# Side-chain swaps in a minibinder against MshI

The target was the agglutinin biogenesis protein MshI.

Target sequence: MPFFTKKKQEPGWMAIQFTPEGTCLAHVRQVTDSKPLVTFCAIQQGDSADVHVLDRLGKDTHLNRYRCTFMLNPGEYQMLVVEAPNVPAAELKTAVRWRMKDMLDFPVSDATVDVLDIPADKNAPSRARSLFAVAARNEIIRHRIESFAAAKLPVSVIDVPELAQRNIAALLEEPGRGLALLSFAEDGGLLTFTRGGELYSSRHIEIPLSQLIQADSEQRQRYFDRITLELQRSMDSFERQFSFITISKLVLAPLPPEVNLEAYLASNLYLPVSTMNLDEVFDFSAVSGVGPVQRQQCFLALGAALRTEEGAQ

Starting binder sequence: FINTEGFDREQREFVATFEQIVENFKRSRNQSAITITPEQLREYALEALAKLAAEQARRRAGGGPR

Folding the sequences together gives this model.
């Protein structure tokens, strides 16, 4: 007979992200009329492929007290924009799978697929709608689920970087205006366009953060030129597709000080450019021993932890 | 979900852990970026159990001398 063990679940979400620097863990609590309170933020060392490392991580951080969201890394999924099929909602995923058949790098029969609506222009509802289709190889999903089971990790949500970054962008948006947010990690740059807390467009920039840090001045200039071109192309495409949205500014996620991208972009783009300060967005007063570098490395995990409880039943 | 009749303790604990995962994803299926179906989770659990059983057999065969 099991003991009377009523688990008290902590409100909110513990976000889990495997990175080359370690496993990023973040938990935040929403605070009415104030910055989200960070209640946990850490990078745990160890090889995330090792079940014993994951088991120790879960015990040391008391993950059984939390609802956990796990974030896939770039390369573990594909995120595509497709024209929304004109079908009933119940048939939408099936129809989208057929639409994706020729767009994936692998057979769609080997994919786990889901969809996310892109909000429509309220002033032109007759335009063809687009949606995001997210696809991951079944073998990747199975491997992750097996690891969660073997390490007893209480994961209940699979998330992606674009949605984590959307959640942070929502904290920076000006009312009624869109926001471009650009972050860099070892997997490269992630550019998102949001408005009203919703994702409208995203783009990957194939320049890892380590390359920006290690580059000499000539290489760094070439990287900055590529980033500028990708931003210009992305903004032009966004303005054509979502002409009802005005992007008010470009915000950069924190970067190491040797990477002075803000000044370069400000002189080469037509909109305001600024770098966010995580201390102005999150309240870190409840956590200690997590400095600016660790906070930057946990950027997407912090975003994933902003997940709201919707449709709680 | 999975009939555990005849399973040893390690196998039953594995199934119980997997059942919790199934419940977690069912409860949150409209909240994930990627929805995982109960049929997928059951299939994953059965394959993982087969791997566990094979590992258990190797441990018995590779046991040190007494």
């Amino acid at each position: 007979m099991p003991f009377f063990t009523k688990k008290k679940q902590e409100p909110g979400w513990m976000a889990i992200q495997f990175t080359p620097e370690g496993t990023c863990l973040a938990h935040v609590r929403q605070v009415t009329d104030s910055k989200p309170l960070v209640t946990f933020c850490a990078i745990q060392q160890g090889d995330s492929a090792d079940v014993h490392v994951l088991d120790r991580l879960g015990k040391d951080t008391h993950l059984n007290r939390y609802r956990c969201t796990f974030m896939l890394n770039p390369g573990e999924y594909q995120m595509l924009v497709v024209e929304a099929p004109n079908v009933p909602a119940a048939e939408l995923k099936t129809a989208v799978r057929w639409r994706m058949k020729d767009m994936l790098d692998f057979p769609v029969s080997d994919a786990t697929v889901d969809v996310l609506d892109i909000p429509a222009d309220k002033n032109a509802p007759s335009r063809a709608r687009s949606l995001f289709a997210v696809a991951a190889r079944n073998e990747i999903i199975r491997h992750r689920i097996e690891s969660f089971a073997a390490a007893k990790l209480p994961v209940s949500v699979i998330d992606v970087p674009e949605l984590a970054q959307r959640n942070i962008a929502a904290l920076l948006e000006e009312p009624g205006r869109g926001l471009a947010l650009l972050s860099f990690a070892e997997d490269g740059g992630l550019l998102t366009f949001t408005r009203g807390g919703e994702l409208y467009s995203s783009r990957h920039i194939e320049i890892p953060l380590s390359q920006l840090i290690q580059a000499d001045s000539e290489q760094r200039q070439r990287y900055f030129d590529r980033i500028t071109l990708e931003l210009q192309r992305s903004m032009d495409s966004f303005e054509r597709q979502f002409s009802f949205i005005t992007i008010s500014k470009l915000v950069l996620a924190p970067l190491p000080p040797e990477v002075n991208l803000e000044a370069y972009l400000a002189s080469n783009l037509y909109l305001p450019v600024s770098t966010m300060n995580l201390d102005e967005v999150f309240d870190f007063s409840a956590v200690s021993g997590v400095g600016p570098v660790q906070r930057q490395q946990c950027f997407l995990a912090l975003g994933a932890a902003l997940r709201t409880e919707e449709g709680a039943q | 979900f999975i009939n555990t009749e005849g399973f040893d303790r390690e196998q039953r604990e594995f199934v119980a852990t997997f059942e919790q995962i199934v419940e977690n994803f069912k409860r949150s299926r409209n909240q994930s970026a990627i929805t995982i179906t109960p049929e997928q989770l059951r299939e994953y659990a059965l394959e993982a159990l087969a791997k566990l059983a094979a590992e258990q057999a190797r441990r018995r065969a590779g046991g040190g001398p007494r």

All structures were generated by computer, and the effects on binding were predicted from them, not measured.

## 1. Phenylalanine 14 to aspartate, phenylalanine 25 to isoleucine

The predicted effect of these swaps on binding was a large reduction against the starting design, which remained the reference. In the binder's first helix, Phe14 had rested on target Ala149, and Phe25 on target Ile145 and the stretch from Val155 to Ile158. The variant could not be placed reliably. Lost hydrophobic packing was a plausible cause, though neither swap was isolated.

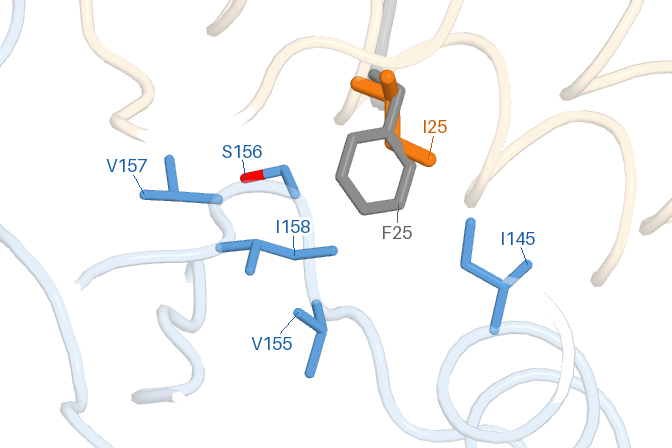
Phenylalanine 25 to isoleucine, with the old side chain gray, the new one orange, and target residues including Ile145 and Ile158 blue. These views use one predicted model apiece and draw its polar contacts as dashes; the description keeps to bonds found in a majority of the models.

## 2. Phenylalanine 25 to leucine

With this swap alone, the reference was predicted to remain by far the better binder. No dependable bound structure emerged. Leucine is also hydrophobic, so the patch around target Ile145 and Ile158 probably needed the size or flat shape of the ring.

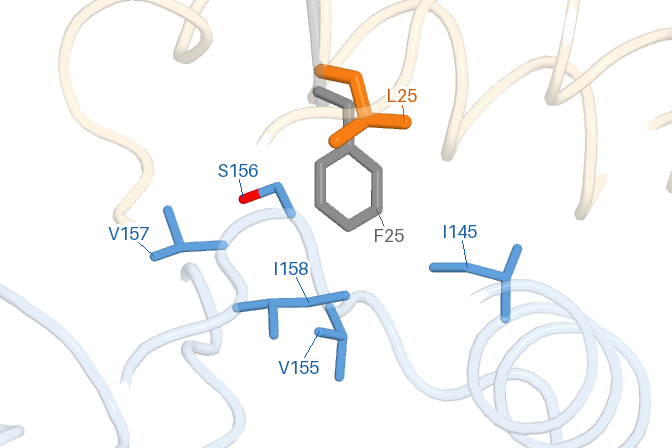
Phenylalanine 25 to leucine, beside target Ile145 and Val155 through Ile158.

## 3. Phenylalanine 25 to asparagine, alanine 33 to serine

This design ended up binding worse in the prediction and was dropped. Binder loop residue Ala33 had shared a backbone hydrogen bond with target Ile158 and touched Asp159 and Val160. The new contacts were uncertain. Losing the binder's Phe25 ring could again explain the result, leaving serine's part unknown.

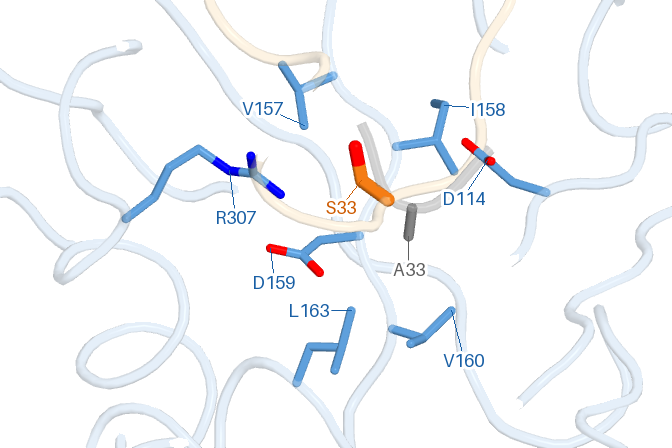
Alanine 33 to serine, near target Ile158, Asp159 and Val160.

## 4. Tyrosine 44 to glutamine

The computed change in binding was a large decrease, and the reference stood. Tyr44, in the binder's second helix, had lain across Ile141, Arg142 and Ile145 of a target helix. The variant's placement was unresolved, but a smaller, polar glutamine presumably could not cover that surface as a ring did.

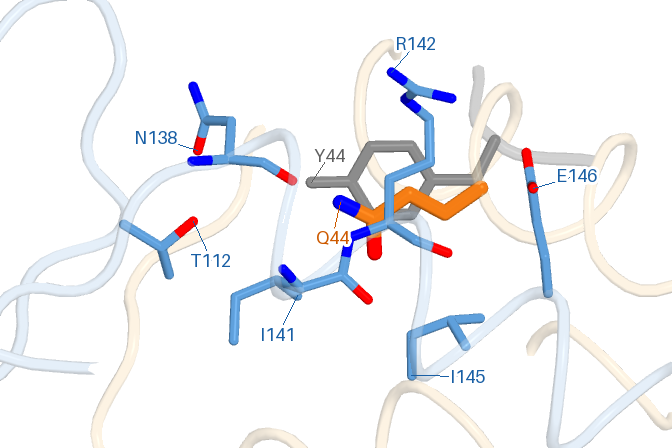
Tyrosine 44 to glutamine, overlaid on the reference pose near target Ile141, Arg142 and Ile145.

## 5. Glutamate 47 to histidine

Compared with the reference, the predicted binding outcome was a gain. Glu47, in the binder's second helix, had formed a salt bridge with target Arg142. Histidine instead leaned on Arg142 and hydrogen-bonded to both it and target Glu146. A largely neutral ring that can donate and accept hydrogen bonds may have suited this oppositely charged pair better. This design became the reference.

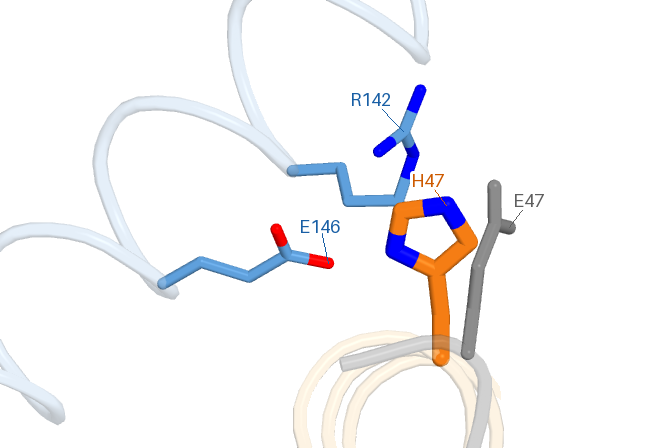
Glutamate 47 to histidine, with target Arg142 and Glu146.

## 6. Phenylalanine 14 to leucine

The effect on modelled binding was a large improvement, and the swap was carried forward. In the reference, binder Phe14 had touched target Ala149 and Ala150, whereas leucine touched only Ala149. Elsewhere, binder His47 gained packing against target Glu146, while binder Phe25 lost some of its own. Leucine may have fitted the helix surface more easily, but the contacts did not explain so large a gain.

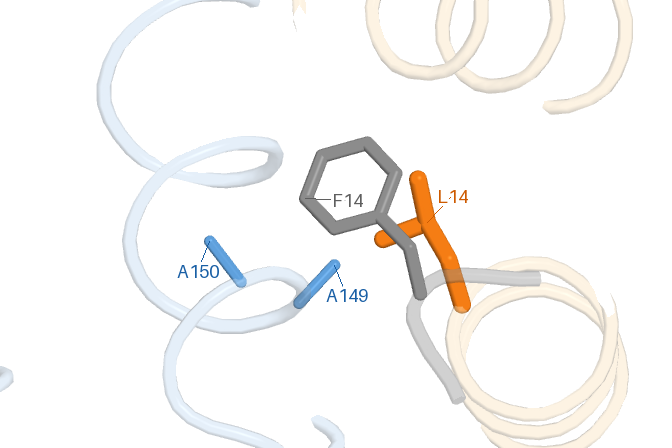
Phenylalanine 14 to leucine, against target Ala149 and Ala150.

## 7. Isoleucine 21 to lysine, asparagine 24 to tryptophan

These swaps left the reference the far better predicted binder, and were discarded. In the binder's first helix, Ile21 had contacted target Pro154 and Val155, while Asn24 hydrogen-bonded to their backbone and to target Ser156. No trustworthy complex was obtained. Burying a charge, replacing a small amide with a bulky ring, or both could have been responsible.

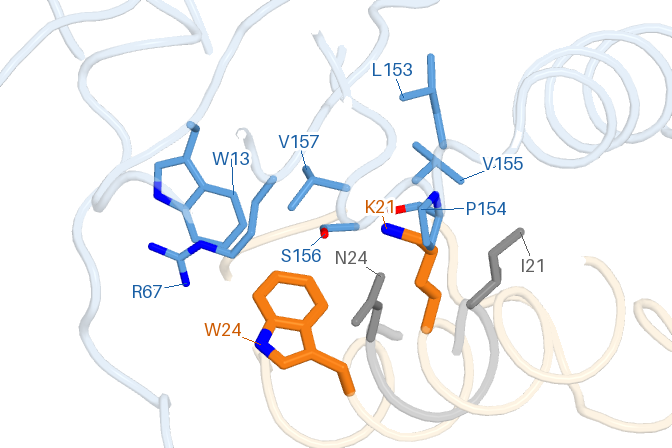
Isoleucine 21 to lysine and asparagine 24 to tryptophan, overlaid on the reference pose near target Pro154, Val155 and Ser156.

## 8. Isoleucine 21 to methionine, serine 28 to tyrosine

As for this pair, the design was predicted to bind better and became the reference. Binder Met21, long and flexible, reached target Ile145, Phe148 and Ala149 as well as Pro154. Binder Ser28 had hydrogen-bonded to the backbone of target Ser156. Tyrosine instead lay against target Trp13, Ser156, Val157 and Gly311 and hydrogen-bonded to Arg67. Wider coverage probably helped, but neither swap could be credited alone.

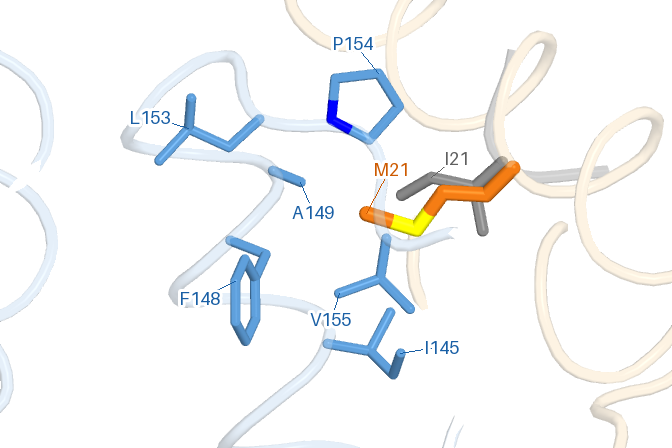
Isoleucine 21 to methionine, among target Ile145, Phe148, Ala149 and Pro154.

## 9. Tyrosine 28 to asparagine

The predicted change in binding was essentially none, so tyrosine stayed. Asparagine still touched target Trp13 and Val157, and exchanged the hydrogen bond to Arg67 for one to the Ser156 backbone. An aromatic ring therefore seemed dispensable here.

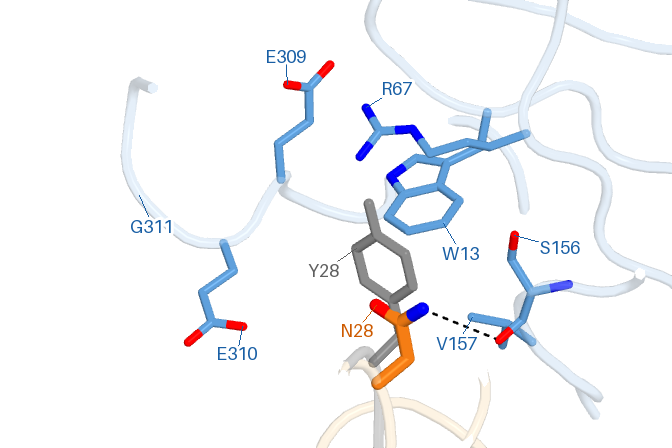
Tyrosine 28 to asparagine, near target Trp13, Arg67, Ser156 and Val157.

## 10. Leucine 41 to isoleucine

Against the reference, the computed binding outcome was a wash, and leucine was kept. Leu41, in the binder's second helix, had only grazed target Ile145, and isoleucine made no consistent contact. The position appeared peripheral.

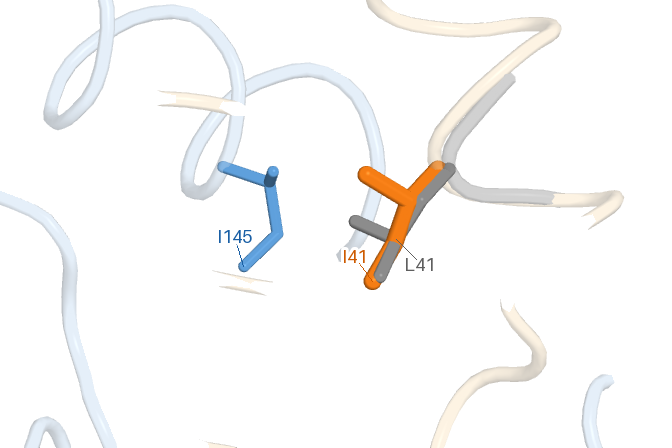
Leucine 41 to isoleucine, with target Ile145.

## 11. Glutamate 13 to valine

The expected effect on binding was neutral, and the reference held. Glu13, in the binder's first helix, had formed a salt bridge with target Lys152. Valine gave that up but still touched Lys152 and also met target Phe3. Either the bridge contributed little or new contacts offset its loss.

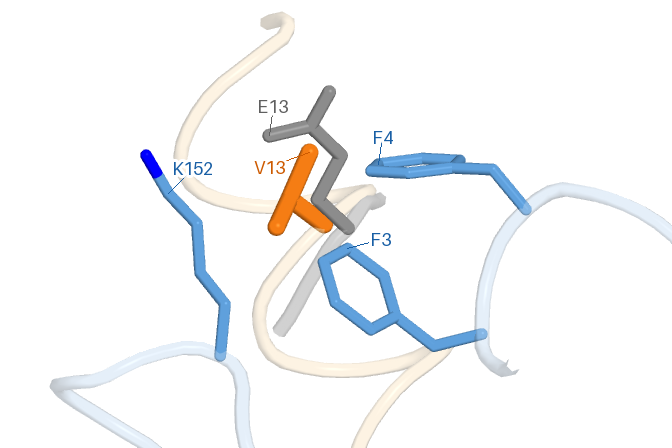
Glutamate 13 to valine, near target Phe3, Phe4 and Lys152.

## 12. Arginine 27 to lysine

With this swap, the design matched the reference in predicted binding and did not replace it. Both residues, late in the binder's first helix, made a backbone-to-backbone hydrogen bond with target Ala312, and lysine also touched Gly311. Such a bond needs no particular side chain, which likely explained the tolerance.

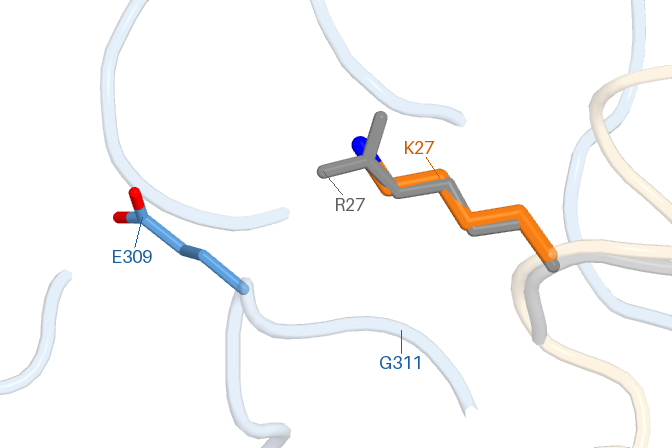
Arginine 27 to lysine, beside target Glu309 and Gly311.

## 13. Glutamine 31 to serine

Here the design was modelled as binding about as well as before, and glutamine stayed. Binder loop residue Gln31 had hydrogen-bonded to target Thr308 and, through its own backbone, to Arg307. Serine kept the backbone bond, added a side-chain bond to Arg307 and touched target Glu309. One polar arrangement apparently stood in for another.

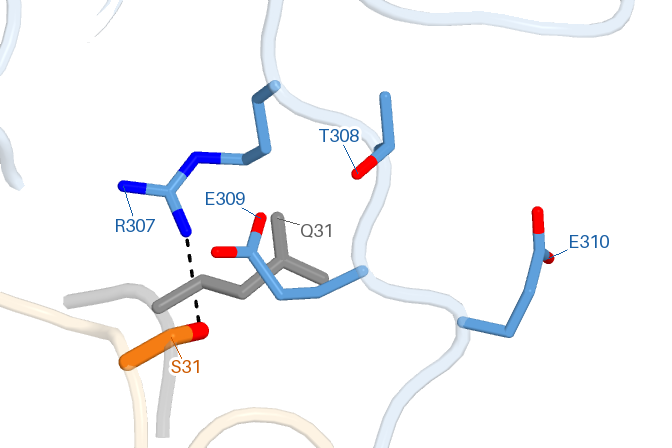
Glutamine 31 to serine, along target Arg307 through Glu310.

## 14. Asparagine 30 to valine

The computed binding change was negligible, and the swap was not adopted. At this binder loop position, both residues rested on target Ala312, suggesting that the contact did not depend on polarity.

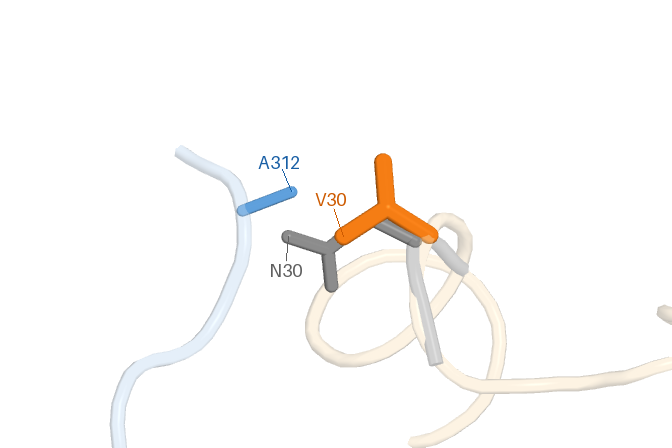
Asparagine 30 to valine, next to target Ala312.

## 15. Alanine 33 to arginine, isoleucine 36 to alanine

The predicted binding outcome for these loop swaps was a loss, so the reference stood. Binder Arg33 kept the backbone bond to target Ile158 and the contact with Val160, while trading Asp159 for Leu163. Binder Ile36 had nestled against target Ile141 and Ile158, but alanine merely brushed Ile145. Lost hydrophobic bulk was a reasonable explanation, though arginine could have contributed.

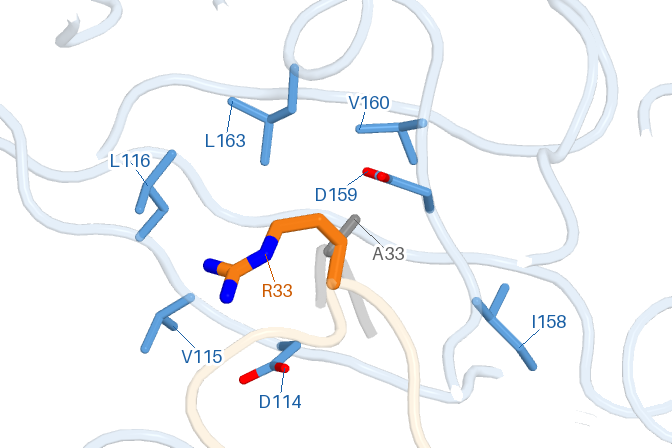
Alanine 33 to arginine, near target Ile158, Asp159, Val160 and Leu163.

## 16. Threonine 35 to aspartate

Judged against the reference, the modelled effect on binding was neutral, and threonine remained. Binder loop residue Thr35 had hydrogen-bonded to target Asp114 through both backbone and side chain. Aspartate kept only the backbone bond and brought two negative charges close together. The lack of a clear penalty suggested that the backbone bond mattered more.

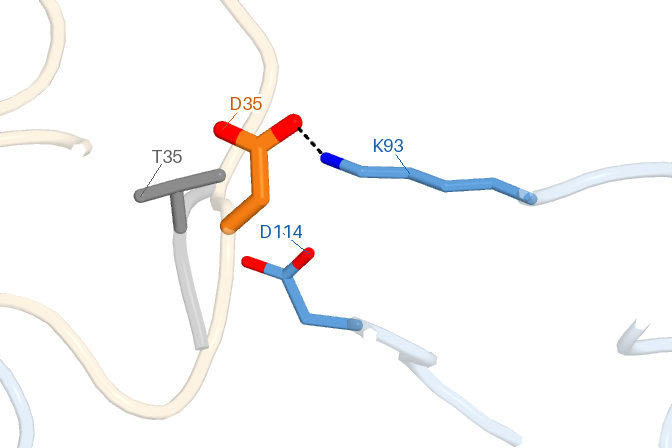
Threonine 35 to aspartate, with target Lys93 and Asp114.

## 17. Isoleucine 34 to arginine, lysine 51 to phenylalanine

After these swaps, the reference was still expected to be much the better binder. Binder loop residue Ile34 had sat on Val134 and Ala136 of a target strand, and Lys51, in the binder's second helix, had formed a salt bridge with target Glu146. The variant found no convincing placement. A charge on a nonpolar patch and a lost salt bridge were both possible causes.

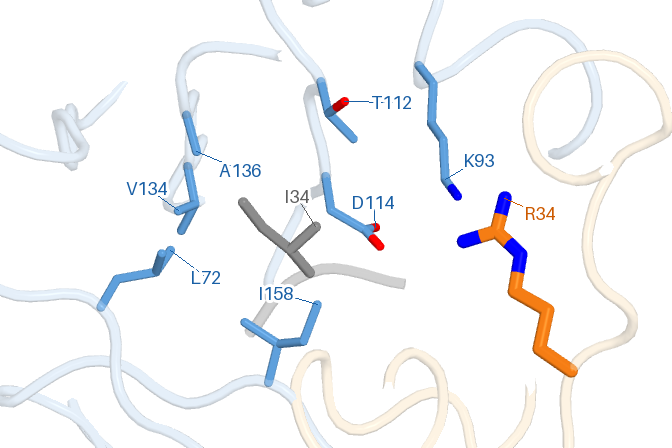
Isoleucine 34 to arginine, overlaid on the reference pose near target Val134, Ala136 and Ile158.

## What MshI wants from a binder

Design 8 was the best overall, with far better predicted binding than the start. It carried phenylalanine 14 to leucine, isoleucine 21 to methionine, serine 28 to tyrosine and glutamate 47 to histidine.

Final binder sequence: FINTEGFDREQRELVATFEQMVENFKRYRNQSAITITPEQLREYALHALAKLAAEQARRRAGGGPR

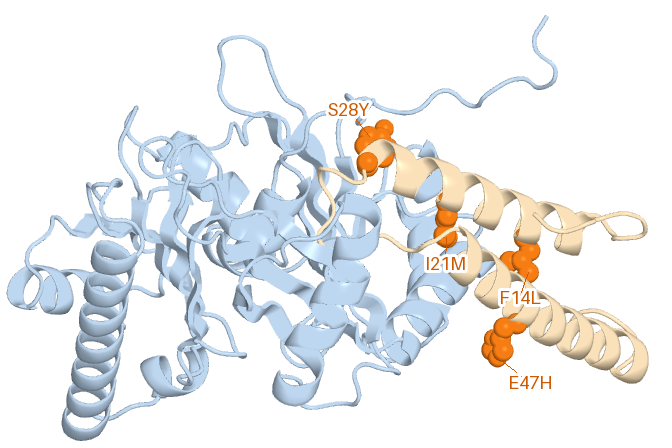
The final complex, with the target pale blue, the binder pale orange and side chains that differ from the start as orange spheres.

The predictions favored hydrophobic cover around target Ile141, Ile145, Ala149 and Ile158. The clearest evidence supported aromatic rings at binder positions 25 and 44, and leucine over phenylalanine at 14. Beside target Arg142 and Glu146, histidine was favored over glutamate at binder position 47.

Paired swaps gave more tentative support to binder Met21, a hydrogen-bonding Asn24, nonpolar Ile34 and Ile36, and a positive Lys51. Binder positions 13, 27, 28, 30, 31, 35 and 41 tolerated the single swaps tried, with the binder's backbone hydrogen bonds at 27, 31 and 35 surviving a change of side chain. The predictions disfavored giving up either key ring and, less certainly, putting charges on the nonpolar face or trimming the loop's hydrophobic side chains.